# Varying a nanobody against a bacterial plasmid maintenance killer protein

The surface this nanobody covers is mostly helical. It belongs to a bacterial protein called plasmid maintenance system killer, and it mixes charged and polar side chains with nonpolar patches, with the start of the protein's chain lying alongside.

Target sequence: MIENFKDRRLKRLYERADRSKIQADLVDKVERILARLEQALVIEDMDLPGYRLHSLKGDLKGFWSVSISGNWRVIFRFENGKARDVEMIDYH

Starting nanobody: QVQLVESGGGLVQPGGSLRLSCAASGFLFFAFPMYWVRQPPGKGLEWVSGINIGGGETIYADSVEGRFTIIRDNDKKMVYLQMTSLKTEDTAVYYCAKGHFLGPNAPLEYEGQGTQVTVSS

Here is the predicted structure of the unmutated complex.
């Protein structure tokens, strides 16, 4: 279950189905990632082919990352079946 | 802003069939389980059926199992209830609902006007 978003583009997509704030070539994959994240009970539920699930370090310690396309990622905190601080970033 | 618009109800004889439709908009439809609930005349709401996000897992109330089939189309953002072998006790206003998880006790959101099904001789 997604509890909150850091990213207003993702919040509008999730709450309003507003695709207009996300780049057209990314938005389909972002929707699929959010749908999977909503239903995830444990972090391993996000370990799908092509998602490249991993934990982040440094300034983003405590976040998990899954791949959208290229360098674009969805990052989030995950604990007790709940996802928090969900954001999409261009990560290099 | 969840919007759910039900249609397909009508007057039908016992043993007849109907297919209800629900058009969904204003939320990320395929992230959520979907349900049908109903309100019989003079009674409270009761859940009827639910379907998971992928459409592969369904649940039914005992009173409708084997007679009703819930279907979803994620591309069209539609939910259907195929009803067969209808009985007079199936007479109700039927509502489409959004859930957060699949289960008989899931909290449900219903936003539509519903569609009237009347089963009468």
């Amino acid at each position: 279950m997604i509890e909150n978003f850091k990213d207003r583009r993702l919040k509008r997509l999730y709450e309003r189905a507003d695709r207009s704030k996300i780049q057209a070539d990314l938005v389909d994959k972002v929707e699929r990632i959010l749908a999977r994240l909503e239903q995830a009970l444990v972090i391993e539920d996000m370990d799908l082919p092509g998602y490249r699930l991993h934990s982040l370090k440094g300034d983003l310690k405590g976040f998990w990352s899954v791949s959208i396309s290229g360098n674009w990622r969805v990052i989030f905190r995950f604990e007790n079946g709940k996802a928090r601080d969900v954001e999409m970033i261009d990560y290099h | 802003q969840v919007q759910l618009v039900e249609s397909g109800g009508g007057l039908v004889q016992p043993g007849g069939s109907l297919r209800l439709s629900c058009a969904a908009s204003g939320f990320l439809f395929f992230a959520f389980p979907m349900y049908w609930v109903r309100q019989p005349p003079g009674k409270g709401l009761e859940w009827v059926s639910g379907i998971n996000i992928g459409g592969g897992e369904t649940i039914y109330a005992d009173s409708v199992e084997g007679r009703f089939t819930i279907i979803r189309d994620n591309d069209k953002k539609m939910v259907y209830l195929q009803m067969t072998s209808l009985k007079t006790e199936d007479t109700a206003v039927y509502y489409c609902a959004k859930g957060h998880f699949l289960g008989p006790n899931a909290p449900l959101e219903y936003e539509g006007q519903g569609t009237q099904v009347t089963v009468s001789s």

Residues are numbered sequentially along each chain, without an antibody numbering scheme. At the start, the binder's Leu28 rests on the target's Glu31, Phe30 on Glu31 and Ala35, and Phe32 on Tyr14 and Glu38. Binder Ala31 sits against target Ala35 and hydrogen-bonds through its backbone to Gln39. From the binder's other loops, Ile53 meets Gln39 and His100 meets Met1.

All structures here are computed, and each effect comes from a model's assessment of the interface, not from an experiment. Every design modifies the current lead, the best sequence up to that point.

## Leu28Phe

Replacing the binder's Leu28 with phenylalanine gives a design that ranks worse than the start. Leucine lies against target Glu31, whereas the variant cannot be placed with confidence. Both side chains are hydrophobic, so the ring's size or shape may be the difficulty. The starting sequence remains the current lead.

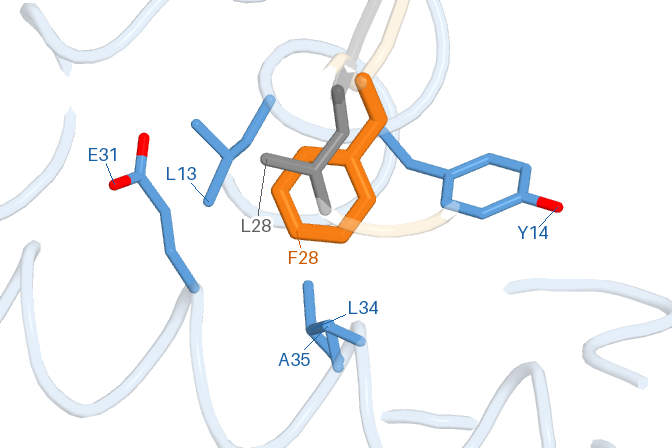
Leu28Phe, with the old side chain in gray, the new one in orange, and target residues including Tyr14, Glu31 and Leu34 in blue. Each close-up shows one of several predicted models, with close polar atoms joined by dashes; the discussion ignores those that don't recur across predictions.

## Ile53Pro

Proline in place of binder Ile53 is predicted to stabilize the complex. Either residue rests against target Gln39, so the contacts do not explain the gain. Proline restricts the backbone and may hold this loop in a useful shape. Ile53Pro is carried forward.

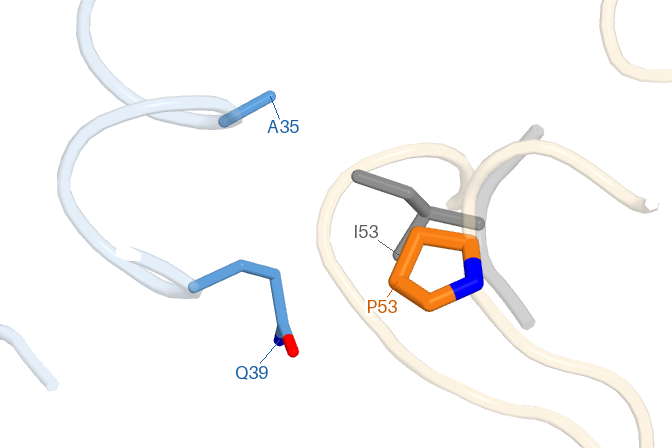
Ile53Pro beside target Ala35 and Gln39.

## Phe32His and Pro53Gln

With Phe32His and Pro53Gln together, predicted affinity falls sharply. In the current lead, Phe32 covers target Tyr14 and Glu38 while Pro53 meets Gln39; the variant has no reliable pose. Both changes put polar groups where nonpolar ones sat, but their effects cannot be separated, and neither is kept.

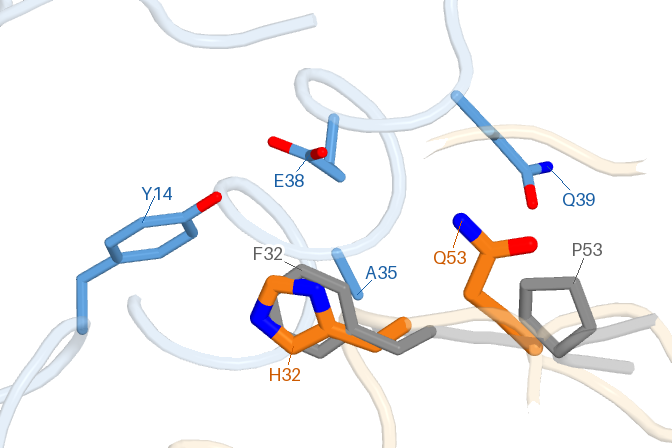
Phe32His and Pro53Gln with target Tyr14, Ala35, Glu38 and Gln39.

## Leu28Asp

The Leu28Asp design is predicted to bind far worse than the current lead. Its binding geometry is uncertain, but the leucine it replaces touches target Glu31. Aspartate would offer less nonpolar surface and bring a negative charge toward that glutamate, a plausible double cost. Leucine stays.

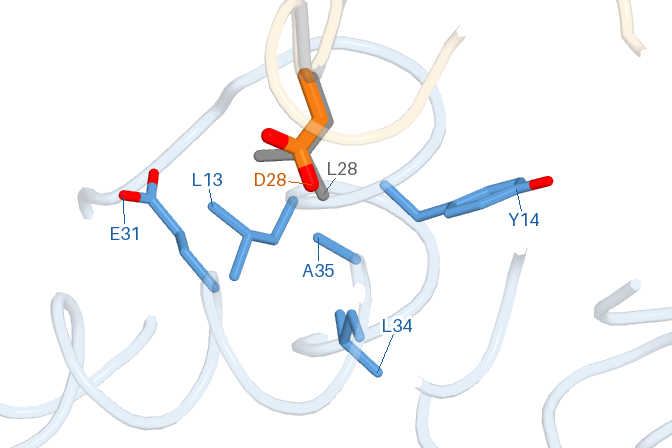
Leu28Asp laid onto the earlier design's pose, near target Tyr14, Glu31 and Leu34.

## Leu28Trp

Tryptophan at binder position 28 is predicted to destabilize the complex severely. Leucine's fit against target Glu31 gives way to a model too uncertain to interpret. Taken with phenylalanine and aspartate, this suggests that the site suits a nonpolar side chain of moderate size. The change is dropped.

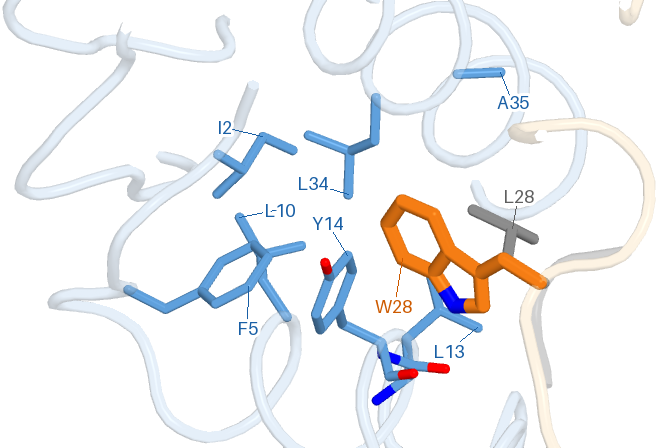
Leu28Trp among target residues including Leu13, Tyr14 and Leu34.

## Phe30Tyr

Predicted affinity falls when binder Phe30 becomes tyrosine. The phenylalanine ring lies across target Glu31 and Ala35, and no dependable placement emerges for its replacement. Tyrosine adds only a hydroxyl, which may lack room or a hydrogen-bond partner. The current lead is unchanged.

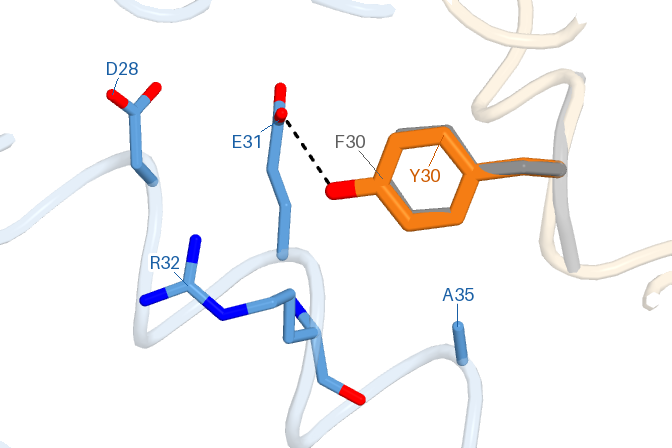
Phe30Tyr with target Asp28, Glu31, Arg32 and Ala35.

## Pro33Asn and Phe101Arg

The design combining Pro33Asn and Phe101Arg ranks better and becomes the current lead. Binder position 33 only grazes target Gln39, before and after. Phe101 has no consistent partner, but Arg101 lies against target Met1 and Leu41 and hydrogen-bonds to the backbone of Glu38 and Gly81.

Arginine's long chain and hydrogen-donating tip are well suited to reaching backbone carbonyls. That offers a possible explanation, though neither change is tested alone and the credit belongs to the pair.

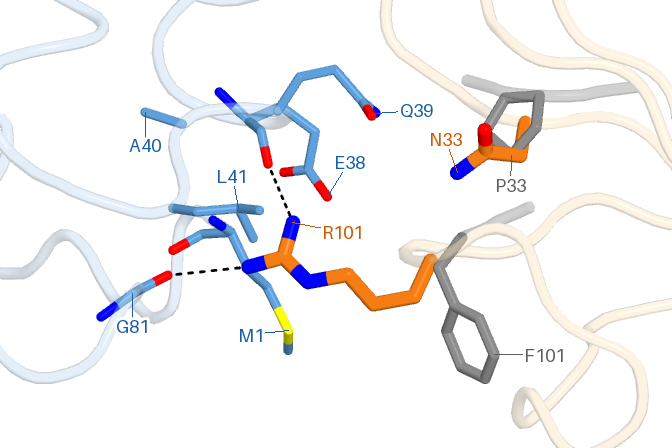
Pro33Asn and Phe101Arg with target residues including Met1, Glu38, Gln39, Leu41 and Gly81.

## Gly26Val

With Gly26Val, the nanobody is predicted to bind worse. Glycine skims target Glu15, Arg16 and Ala17, while valine forms backbone-to-backbone hydrogen bonds with Arg16 and Ala17. Elsewhere, binder Asn33 gains a hydrogen bond to Gln39, but binder Ala31 loses its contact with Glu38. The loop may be shifting at a cost that the new bonds do not repay, and glycine stays.

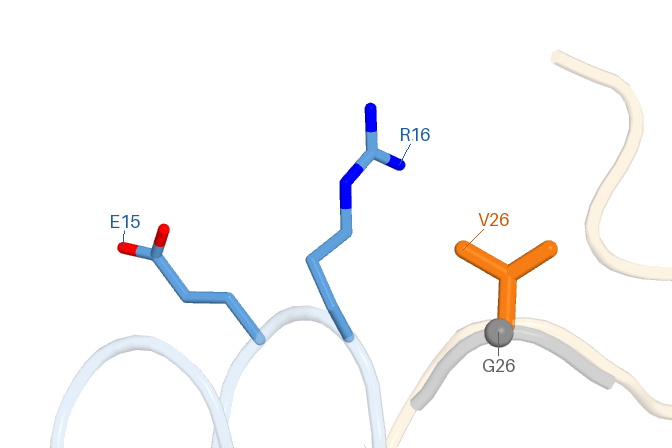
Gly26Val next to target Glu15 and Arg16.

## Phe30Glu

Changing binder Phe30 to glutamate is predicted to destabilize the complex. A ring resting on target Glu31 and Ala35 is exchanged for a negative charge close to Glu31. Repulsion and lost packing probably both contribute. The change is not kept.

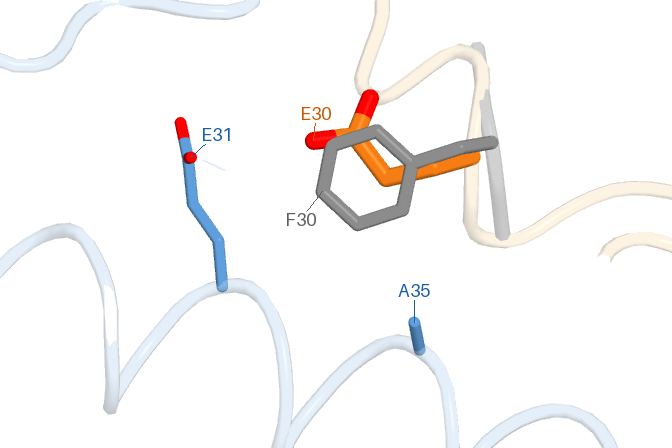
Phe30Glu beside target Glu31 and Ala35.

## Asn33Tyr

Asn33Tyr ranks far worse than the current lead. The binder's asparagine only brushes target Gln39, yet with tyrosine there is no trustworthy pose. A position with little direct contact may still have no space for a large ring. Asn33 remains.

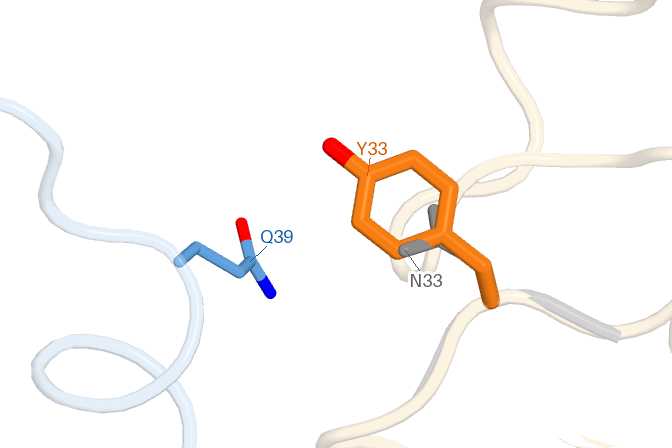
Asn33Tyr near target Gln39.

## Phe30Trp

Predicted affinity falls steeply with Phe30Trp. Phenylalanine fits against target Glu31 and Ala35, but where the tryptophan variant would sit is unresolved. As with tyrosine, enlarging the ring may crowd the target helix. The current lead stands.

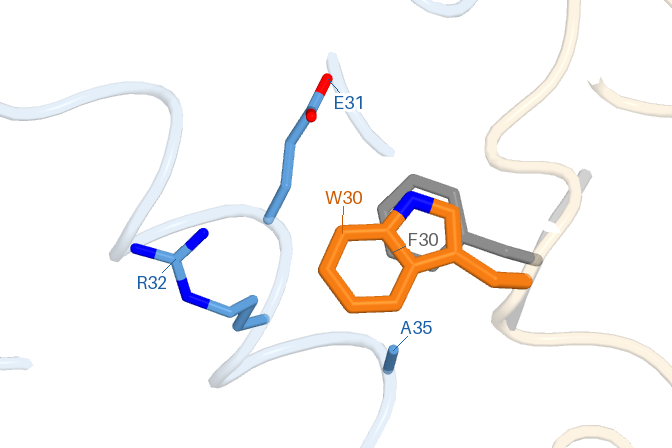
Phe30Trp with target Glu31, Arg32 and Ala35.

## Phe30Ile

The Phe30Ile design is predicted to bind better. Isoleucine keeps phenylalanine's contacts with target Glu31 and Ala35, and binder Leu28 now also reaches target Leu34. A more compact nonpolar side chain may let the loop settle more closely onto the helix. This design becomes the current lead.

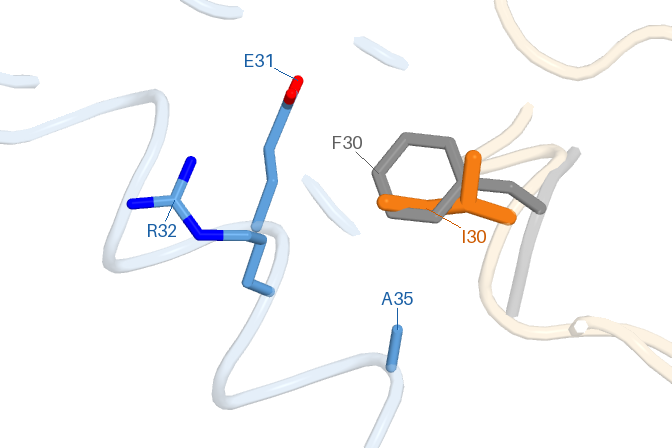
Phe30Ile with target Glu31, Arg32 and Ala35.

## Phe32Asn

Asparagine in place of binder Phe32 is predicted to destabilize the complex greatly. In the current lead, the ring leans on target Tyr14, whereas asparagine makes no lasting contact with the target. The short polar side chain probably cannot replace the packing between aromatic residues, and Phe32 is retained.

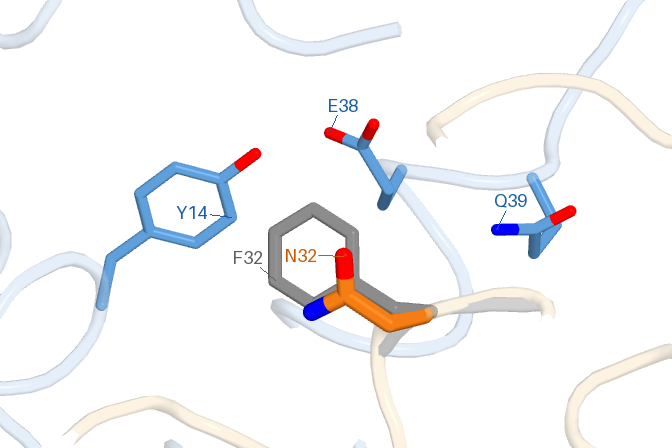
Phe32Asn near target Tyr14, Glu38 and Gln39.

## His100Arg

Predicted affinity rises with His100Arg. Histidine touches target Met1 and hydrogen-bonds to Glu38. Arginine keeps the Met1 contact, forms a salt bridge with Glu38, and hydrogen-bonds to Tyr14 and the backbone of Ile2. Next to it, binder Arg101 regains a contact with Met1 that had lapsed.

Arginine's reach and positive charge seem to match this cluster of an acidic side chain and other hydrogen-bond acceptors. The change joins the current lead.

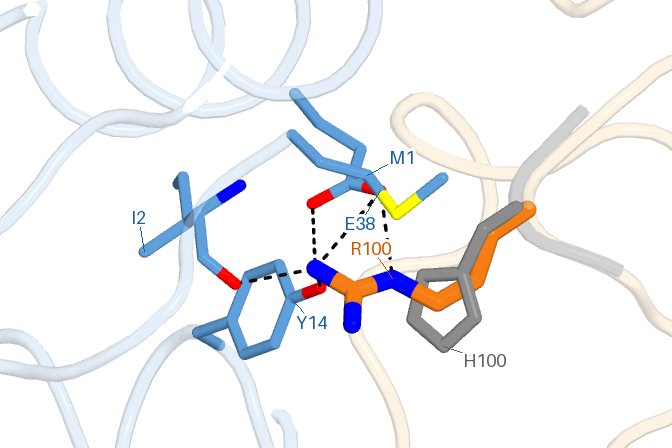
His100Arg among target Met1, Ile2, Tyr14 and Glu38.

## Ala31Phe

Swapping binder Ala31 for phenylalanine yields a design that ranks far worse. Alanine nestles against target Ala35 and Glu38, with its backbone bonded to Gln39, while the variant finds no convincing position. A ring probably cannot fit where a methyl group sits so close to the helix. Alanine stays.

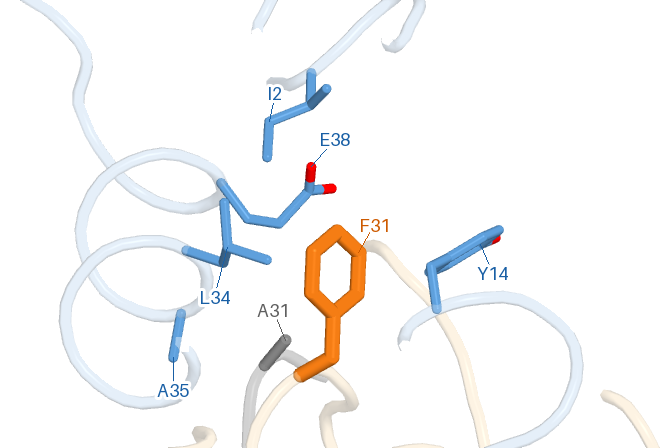
Ala31Phe with target residues including Tyr14, Ala35 and Glu38.

## Gly26His and Pro53Met

Carrying both Gly26His and Pro53Met, the nanobody is predicted to bind far worse. His26 keeps glycine's faint contact with target Glu15 and Arg16, though not Ala17. Met53 meets target Gln39, as proline does, and adds Ala35.

Farther away, binder Arg100 loses its hydrogen bonds to Ile2 and Tyr14, and Arg101 comes off Met1. Those losses may explain the result, but they cannot be assigned to either change. Both are dropped.

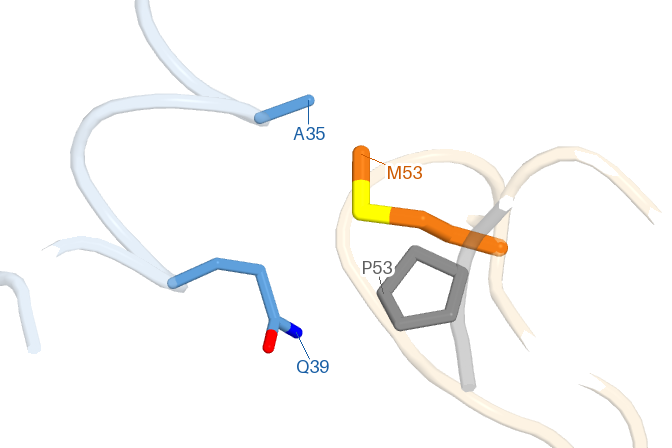
Pro53Met beside target Ala35 and Gln39.

## Ala31Val

Ala31Val makes predicted affinity fall sharply. Valine preserves alanine's contacts with target Ala35, Glu38 and Gln39 and also touches Tyr14. However, binder Leu28 loses its backbone-to-backbone hydrogen bond with that tyrosine. Even modest extra bulk may wedge the loop away, consistent with the phenylalanine result. The current lead keeps Ala31.

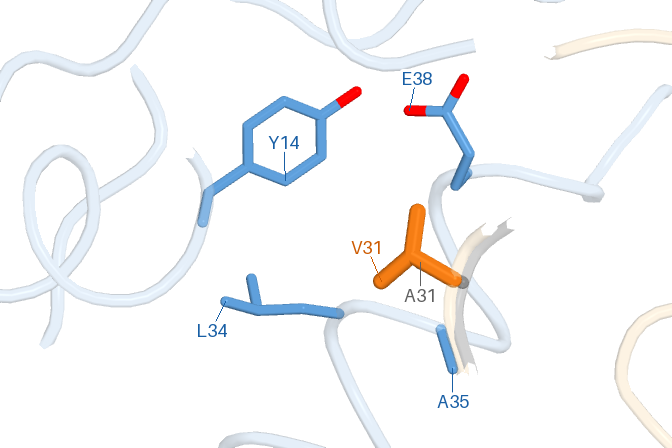
Ala31Val with target Tyr14, Leu34, Ala35 and Glu38.

## Gly26Gln

The Gly26Gln design ranks about the same as the current lead. Like glycine, glutamine makes only glancing contact with target Glu15, Arg16 and Ala17. Its flexible chain may be easier to accommodate than valine, which branches next to the backbone. Glycine is kept.

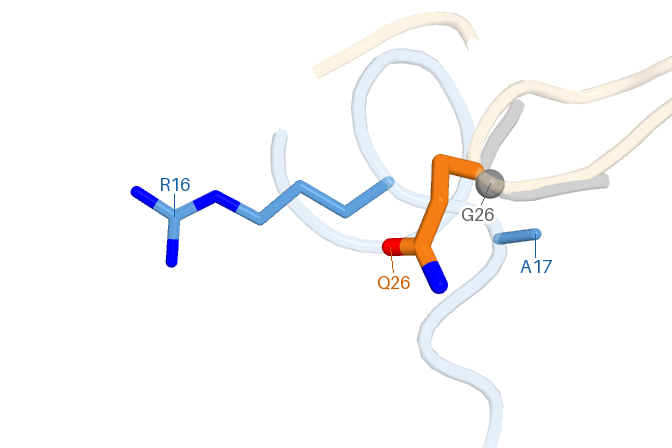
Gly26Gln next to target Arg16 and Ala17.

## Arg100Trp

Tryptophan replacing binder Arg100 is predicted to destabilize the complex strongly. It still rests on target Met1, but the salt bridge to Glu38 and the hydrogen bonds to Ile2 and Tyr14 disappear, as does binder Arg101's contact with Met1. Bulk apparently cannot substitute for this polar network. Arginine stays.

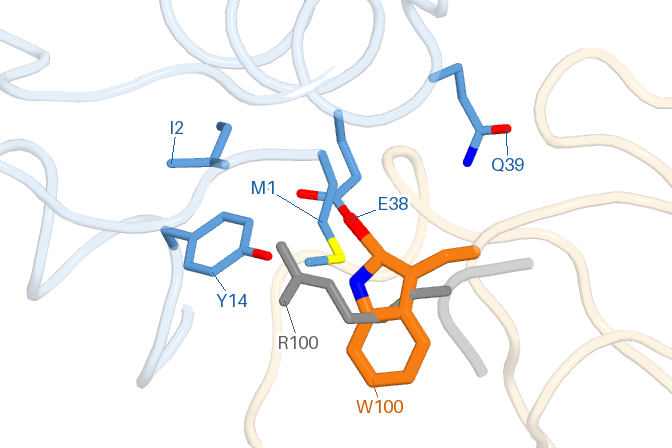
Arg100Trp among target Met1, Ile2, Tyr14, Glu38 and Gln39.

## Ile53Pro, Pro33Asn, Phe101Arg, Phe30Ile and His100Arg together

The best design of the series carries these five changes. It ranks far better than the start, and its interface is predicted with confidence.

Final nanobody: QVQLVESGGGLVQPGGSLRLSCAASGFLFIAFNMYWVRQPPGKGLEWVSGINPGGGETIYADSVEGRFTIIRDNDKKMVYLQMTSLKTEDTAVYYCAKGRRLGPNAPLEYEGQGTQVTVSS

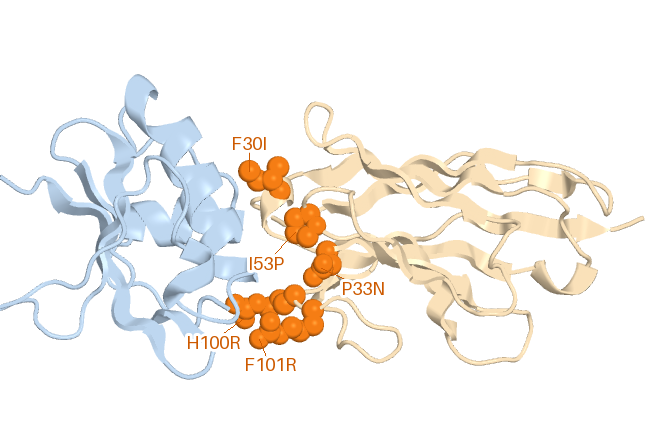
The whole final complex, with the target in pale blue, the binder in pale orange, and side chains that differ from the start as orange spheres.

## What this target wants from a binder

Along the target's helices, the predictions favor nonpolar side chains of closely matched size. Binder position 28 prefers leucine, which lies against target Tyr14, Glu31 and Leu34 and makes a backbone hydrogen bond with Tyr14. Position 30 does best with isoleucine over Glu31 and Ala35. Position 31 favors a small alanine, with its backbone bonded to Gln39, and position 32 a phenylalanine against Tyr14. At position 53, proline is preferred to isoleucine beside Gln39.

Near the start of the target's chain, the predictions favor a long, positively charged hydrogen-bond donor: binder Arg100 links target Met1, Ile2, Tyr14 and Glu38. The binder's Arg101 and Asn33 are supported as a pair, and in the final model Arg101 retains only its packing against Met1.

The changes to avoid in the binder are acidic residues at 28 or 30, near the target's Glu31; aromatic rings at 28; larger rings at 30; extra bulk at 31; a small polar residue at 32; tyrosine at 33; and tryptophan at 100. Nothing tried at position 26 improves on glycine. Several designs gain a local contact, lose another elsewhere and rank worse, so each change is best judged across the whole predicted interface.